# Shaping a nanobody against a Corynebacterium ATPase

The target is an AAA+ superfamily ATPase from Corynebacterium, possibly just one domain of it. Its site is a largely hydrophobic surface of strands and loops, with a few charged residues, and includes both ends of the chain.

Target sequence: MFHLRTQNGDHEVDLVVEGQRGALVGIEVKLSGAIDDRDVRHLHWFKGQMKGKVTDLAVLSSGRHAYRRSDGIAVIPLALLGL

Starting nanobody: QVQLQESGGGLVQAGGSLRLSCAASGRTSSILRTGWFRQAPGKEREFVAAILKPKSITNYADSVKGRFTISRDNAKNTVYLQMNSLKPEDTAVYYCAALLLLVGLSFLDYWGQGTQVTVSS

Predicted structure:
């Protein structure tokens, strides 16, 4: 799990989780209840860069509902995480 | 496949300070959130503080806000709980816990064995 930022700062992914066989999950953390296209633009960039290796994308949010966006990105409320 | 080892507990006078450490080993790259819980004799385990790895977002129980600070050293895979202005009611076994996020968006939690904190009046 690591933070990813491009050299010029144009793109940033808060967390990258690596599993077996190089599978990747990209994750952004947003402290807002509503997630729009701007909030996920770096995840789309990340999937494009790592095409074939990215198995999922997610946003951890301060919202109340877990759901999948129309683009397939999971939205997971921080409040629903254990601990 | 994550092991957590707490340290830094002990006996301290009221008003004193202690720093607890939670050293993680194993598959530490999957740790999303690390937290501290405590359990006093005859009471249920209660949340104390947690730190979310991305952006170092912190949360505290109301009973410890302003007195306790959670922090993280990424290079050492270690999370700290600085406990200031300790009170007898802070006496408990303190447990470190880590929430892991795996590929496929599965979540697992791991717990340490605990470290005793005793605050005398």

Numbering is sequential along each chain, with no antibody scheme applied. All structures here are computed, and each mutation's effect is likewise inferred from prediction rather than measured.

The nanobody starts with CDR1 near target Met1, Leu60 and Leu83, CDR2 by target Asp14, Val29 and Leu78, and CDR3 across the strands bearing target Val17, Val25 and Ala58. Each round mutates the binder and compares it with the best design so far, the incumbent.

## The target's N-terminus and central strands

Round 1 introduces S29Y in CDR1, and predicted binding is essentially unchanged. Serine and tyrosine make the same backbone hydrogen bond with target Met1, an interaction that needs no particular side chain. Binder Leu32 and Leu52 gain contacts without evident benefit, and the starting design remains the incumbent.

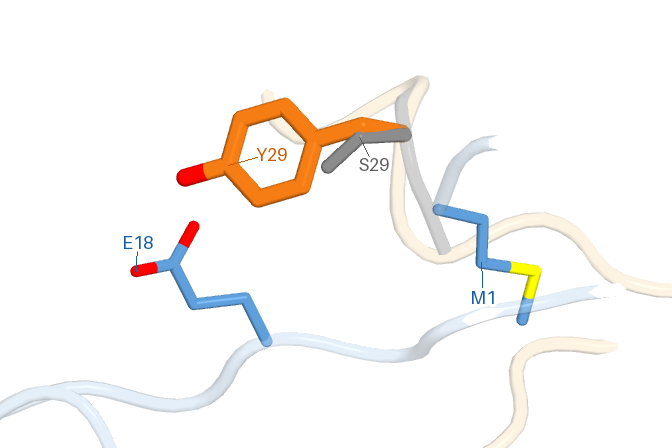
S29Y beside target Met1 and Glu18, with the old side chain gray, the new one orange and target residues blue. Dashes in these pictures mark polar contacts in a single prediction; the text goes by what most predictions agree on, which may be fewer bonds.

Round 2 combines I31P in CDR1 with L52S in CDR2, giving a poorer predicted binder that cannot be placed reliably on the target. Binder Ile31 only grazes target Met1, whereas Leu52 lies against target Val29 and Leu78. A small, polar serine may leave that greasy patch uncovered, though proline could also distort CDR1.

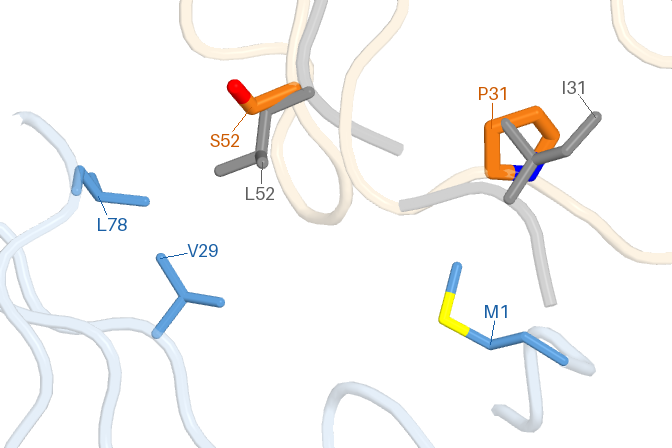
L52S and I31P with target Met1, Val29 and Leu78.

In round 3, V103I and L105Q in CDR3 are predicted to impair binding, and no dependable complex emerges. Binder Val103 covers target Val17, Glu18, Gly19, Ala23 and Val25, while Leu105 rests on target Asp56 and Ala58. Isoleucine may crowd the first patch, or glutamine may be too polar for the second.

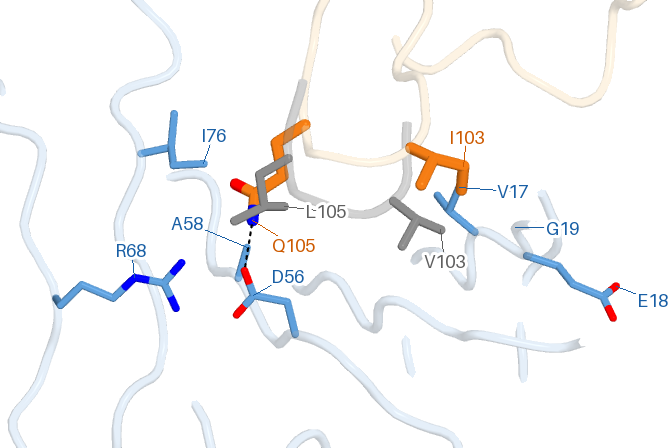
V103I and L105Q near target Val17, Gly19, Asp56 and Ala58.

Round 4 pairs K53R in CDR2 with L102Y in CDR3, and the result is a better predicted binder. Before and after, binder position 53 just brushes target Met1, and position 102 just brushes target Val17. These contacts do not explain the gain. Both mutations enter the incumbent.

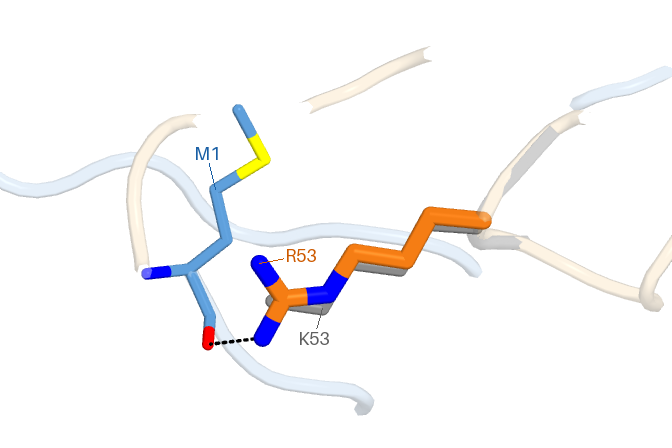
K53R beside target Met1.

With V103P and S106G, round 5 is far less likely to bind, by the model, and its placement is uncertain. In the incumbent, binder Val103 sits on target Gly19, Ala23 and Val25, while Ser106 has no consistent partner. Proline restricts a backbone and glycine loosens it, so together they may reshape CDR3.

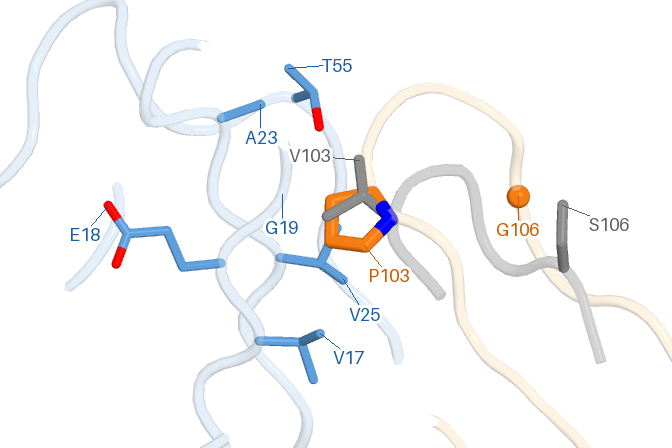
V103P and S106G with target Gly19, Ala23, Val25 and Thr55.

## The CDR2 edge and the CDR3 tip

Round 6 makes K55E in CDR2 and F107Y in CDR3, which are predicted to impair binding severely, leaving no credible arrangement. Binder Lys55 forms a salt bridge with target Asp14 and a hydrogen bond to the backbone of target Val29. Glutamate would put like charges together. Tyrosine, meanwhile, adds a hydroxyl where binder Phe107 meets the nonpolar target Ile76 and Leu81. Either could be costly.

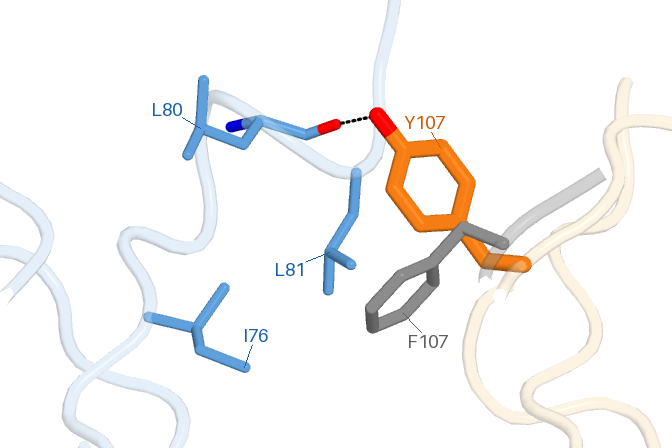
F107Y near target Ile76, Leu80 and Leu81.

Round 7, R53I with L105W, yields a poorer predicted binder with no settled position. Binder Arg53 has only a glancing contact with target Met1, but isoleucine removes its charge. Tryptophan may also be too bulky for the place Leu105 occupies against target Asp56 and Ala58.

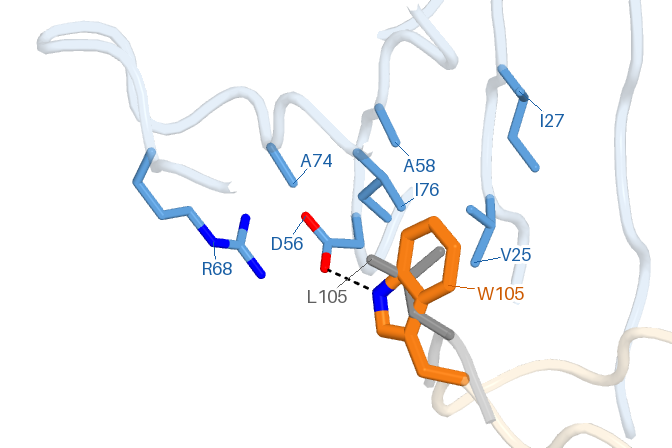
L105W among target residues including Val25, Asp56, Ala58 and Arg68.

In round 8, K55R and V103P are predicted to improve binding, and both join the incumbent. Binder Arg55 lies against target Asp14 and Val29, keeping a positive charge nearby although the lysine's salt bridge is gone. Pro103 covers target Gly19, Ala23 and Val25, as valine did. Elsewhere, binder Leu32, Leu52 and Arg53 gain packing on target Leu81, Leu60 and Met1 respectively, while Leu105 leaves target Ala58.

Neither mutation can take sole credit. Proline evidently can fit here, however, so the loss in round 5 probably involves S106G, alone or in combination.

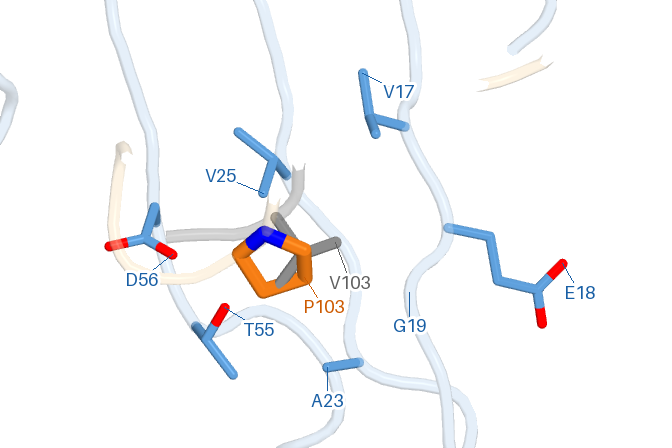
V103P with target Val17, Gly19, Ala23 and Val25.

Round 9 brings L52Y and G104S, and the variant is less likely to bind, by the model. Binder Tyr52 keeps the leucine's contact with target Leu78 but loses target Leu60. In CDR3, Ser104 lacks the backbone hydrogen bond that glycine makes to target Asp56, perhaps because it needs a conformation easier for glycine. New CDR3 contacts with target Val17 and Ala58 come alongside losses: binder Leu32 slips off target Leu81, and Arg55 no longer packs against target Asp14 or Val29.

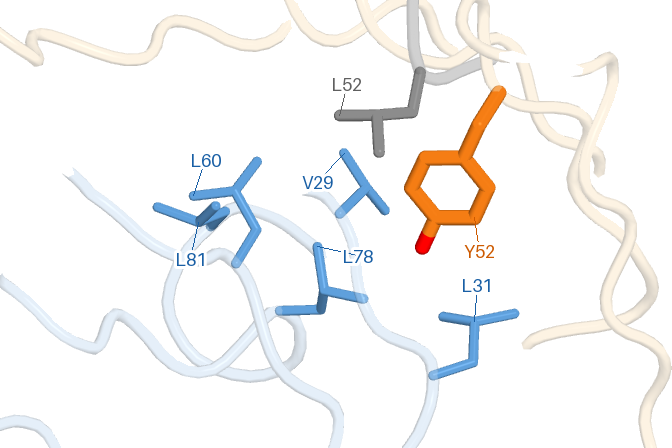
L52Y near target Val29, Leu60 and Leu78.

G104L and L105H, in round 10, make a much poorer predicted binder, for which no binding mode is convincing. Both positions engage target Asp56 in the incumbent, Gly104 through its backbone and Leu105 by packing. Losing glycine may again upset the loop's turn, while histidine makes the neighbouring position more polar.

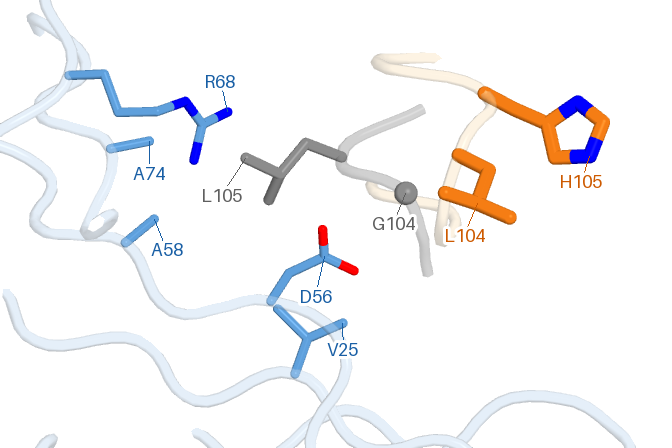
G104L and L105H laid onto the incumbent's pose, near target Val25, Asp56 and Ala58.

Round 11 changes only L101I in CDR3, and this is predicted to improve binding. Both side chains contact target Ile27, and binder Arg33 loses its packing on target Leu83, so the contacts offer no clear explanation. Isoleucine branches closer to the backbone and may fit better or steady the loop. The mutation is carried forward.

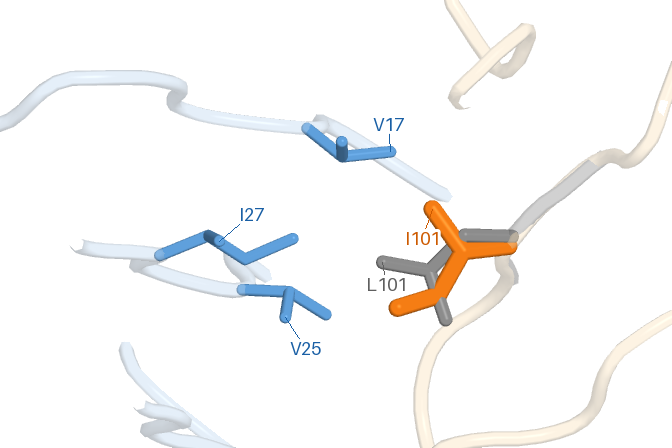
L101I with target Val17, Val25 and Ile27.

## The leucine-rich patch and its neighbours

Round 12 tests G35D at the end of CDR1, and the design becomes far less likely to bind, by the model, with no trustworthy complex. Binder Gly35 lies just within reach of target Leu83, the C-terminal residue. Aspartate probably forces bulk and charge into a tight, nonpolar space.

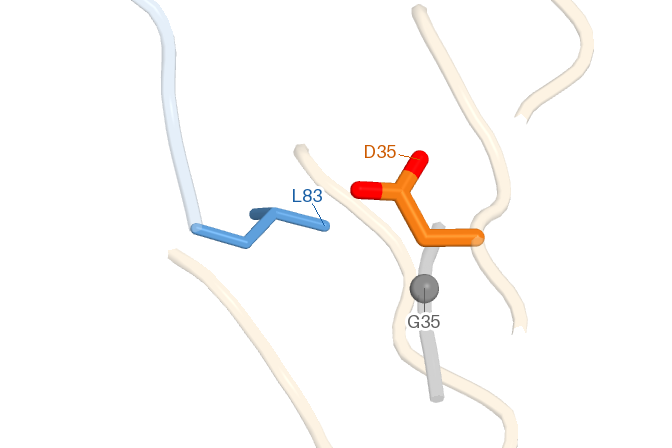
G35D beside target Leu83.

For round 13, R53F and R55V in CDR2 give a much poorer predicted binder whose position is unresolved. Binder Arg53 rests on target Met1. Arg55 contacts target Asp14 and Val29 and, in this incumbent, hydrogen-bonds to the latter's backbone. Valine's short side chain can donate no such bond, and the pair removes two positive charges, though their separate costs are unknown.

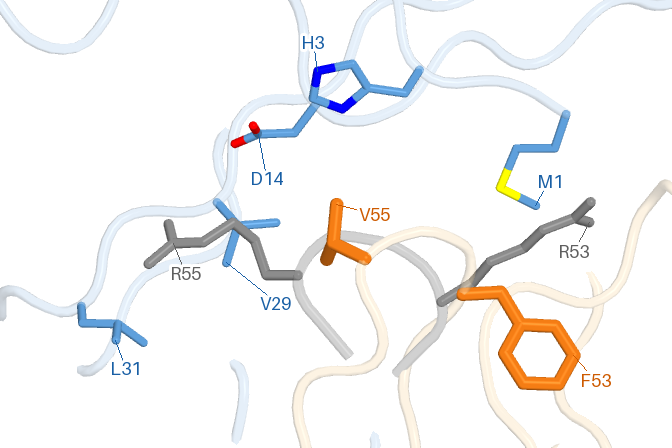
R53F and R55V with target Met1, Asp14 and Val29.

Round 14 couples L32V in CDR1 with L105R in CDR3. They are predicted to impair binding greatly, and the nanobody finds no reliable seat. Binder Leu32 spans target Leu60 and Leu81, which valine may be too short to do. Arginine replacing Leu105 could in principle pair with target Asp56, but any such benefit fails to rescue this combination.

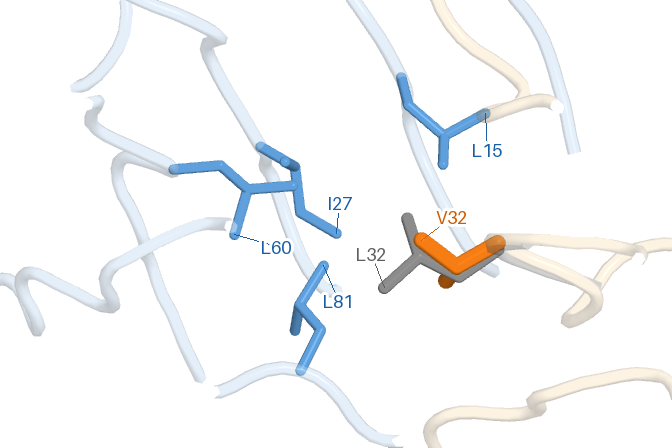
L32V laid onto the incumbent's pose, among target Leu15, Ile27, Leu60 and Leu81.

In round 15, G35N with L52G is far less likely to bind, by the model, and gives no well-defined complex. Glycine strips away the side chain with which binder Leu52 covers target Leu60 and Leu78. Asparagine, though neutral, may crowd the space between binder position 35 and target Leu83, as aspartate might in round 12.

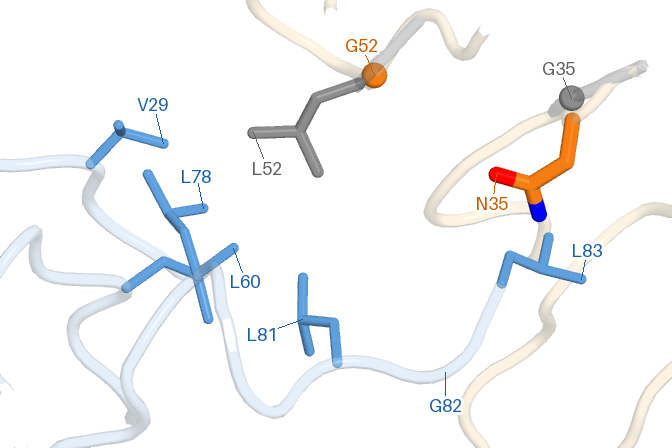
L52G and G35N laid onto the incumbent's pose, near target Leu60, Leu78 and Leu83.

Round 16 makes the single CDR1 mutation R33L, producing a much poorer predicted binder with no clear docking. Binder Arg33 only skims target Leu78, Leu81, Gly82 and Leu83, too lightly to explain the loss. Its charge might complement the target's terminal carboxylate, or it might support the nanobody's own loops. Hydrophobic surroundings do not guarantee that leucine fits.

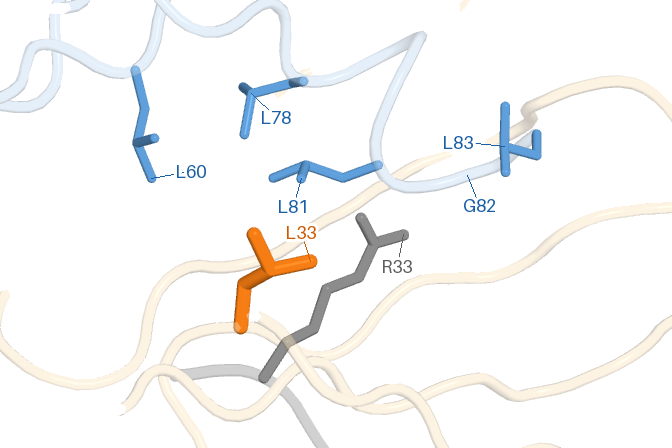
R33L with target Leu78, Leu81, Gly82 and Leu83.

Round 17 joins T28I in CDR1 to L99Y in CDR3, which are predicted to impair binding. Binder position 28 has no lasting contact in either form. Leu99 covers target Leu81, Gly82 and Leu83, but tyrosine keeps only Leu81.

Binder Arg33 gains target Leu81, Leu52 trades target Leu78 for Leu83, and Asn59 hydrogen-bonds to the backbone of target Gly82. However, binder Phe37 loses target Leu83 and Phe107 loses target Leu81. The larger ring may be displacing the target's tail, and the incumbent stays.

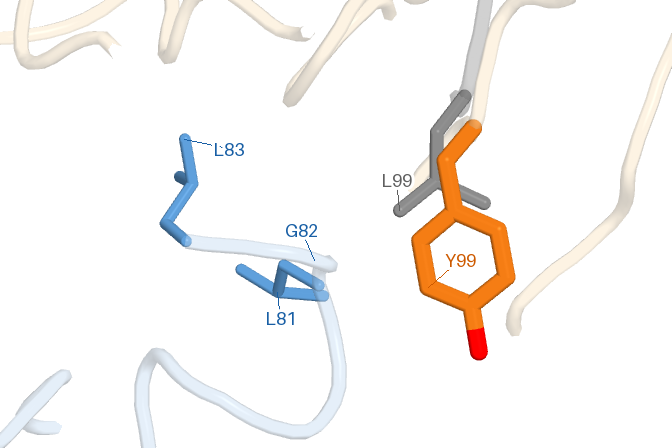
L99Y against target Leu81, Gly82 and Leu83.

## What this target wants

The best design overall comes from round 11 and carries K53R, K55R, L101I, L102Y and V103P. It is a far better predicted binder than the start, although its modelled interface is only moderately confident.

Final nanobody: QVQLQESGGGLVQAGGSLRLSCAASGRTSSILRTGWFRQAPGKEREFVAAILRPRSITNYADSVKGRFTISRDNAKNTVYLQMNSLKPEDTAVYYCAALLIYPGLSFLDYWGQGTQVTVSS

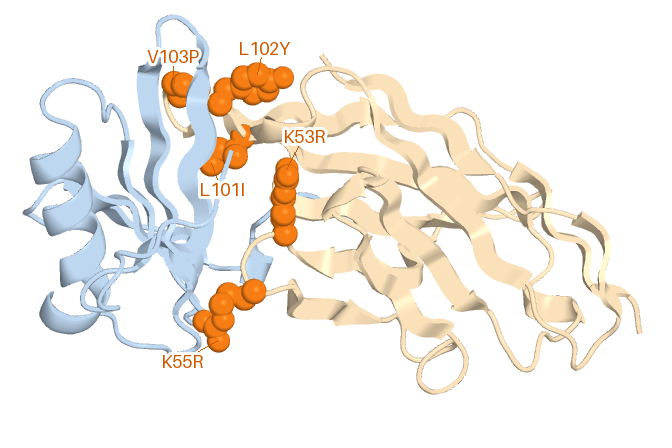
The final complex, with the target pale blue, the binder pale orange and side chains that differ from the start as orange spheres.

The predictions favor closely fitted hydrophobic side chains. Binder Leu32, Leu52, Leu99, Phe107 and framework Phe37 together cover target Leu60, Ile76, Leu78 and the tail from Leu81 to Leu83. On the strands, they favor binder Ile101 against target Ile27, a compact residue such as Pro103 over target Gly19, Ala23 and Val25, and Gly104 and Leu105 at target Asp56.

At the edge, binder Pro54 and Ile57 cover target Leu15, Val29 and Leu31. The predictions favor a long, positive side chain at binder position 55, near target Asp14 and the Val29 backbone, with Arg53 beside target Met1.

The clearest things to avoid are aspartate at binder position 35 and leucine at 33, each sharply unfavorable alone in the predictions. Replacing binder Leu52, Gly104 or Leu105, removing the positive charge at 55, or putting glycine at 106 also accompanies poorer predicted binding, but always alongside a second mutation, so those cautions are less certain.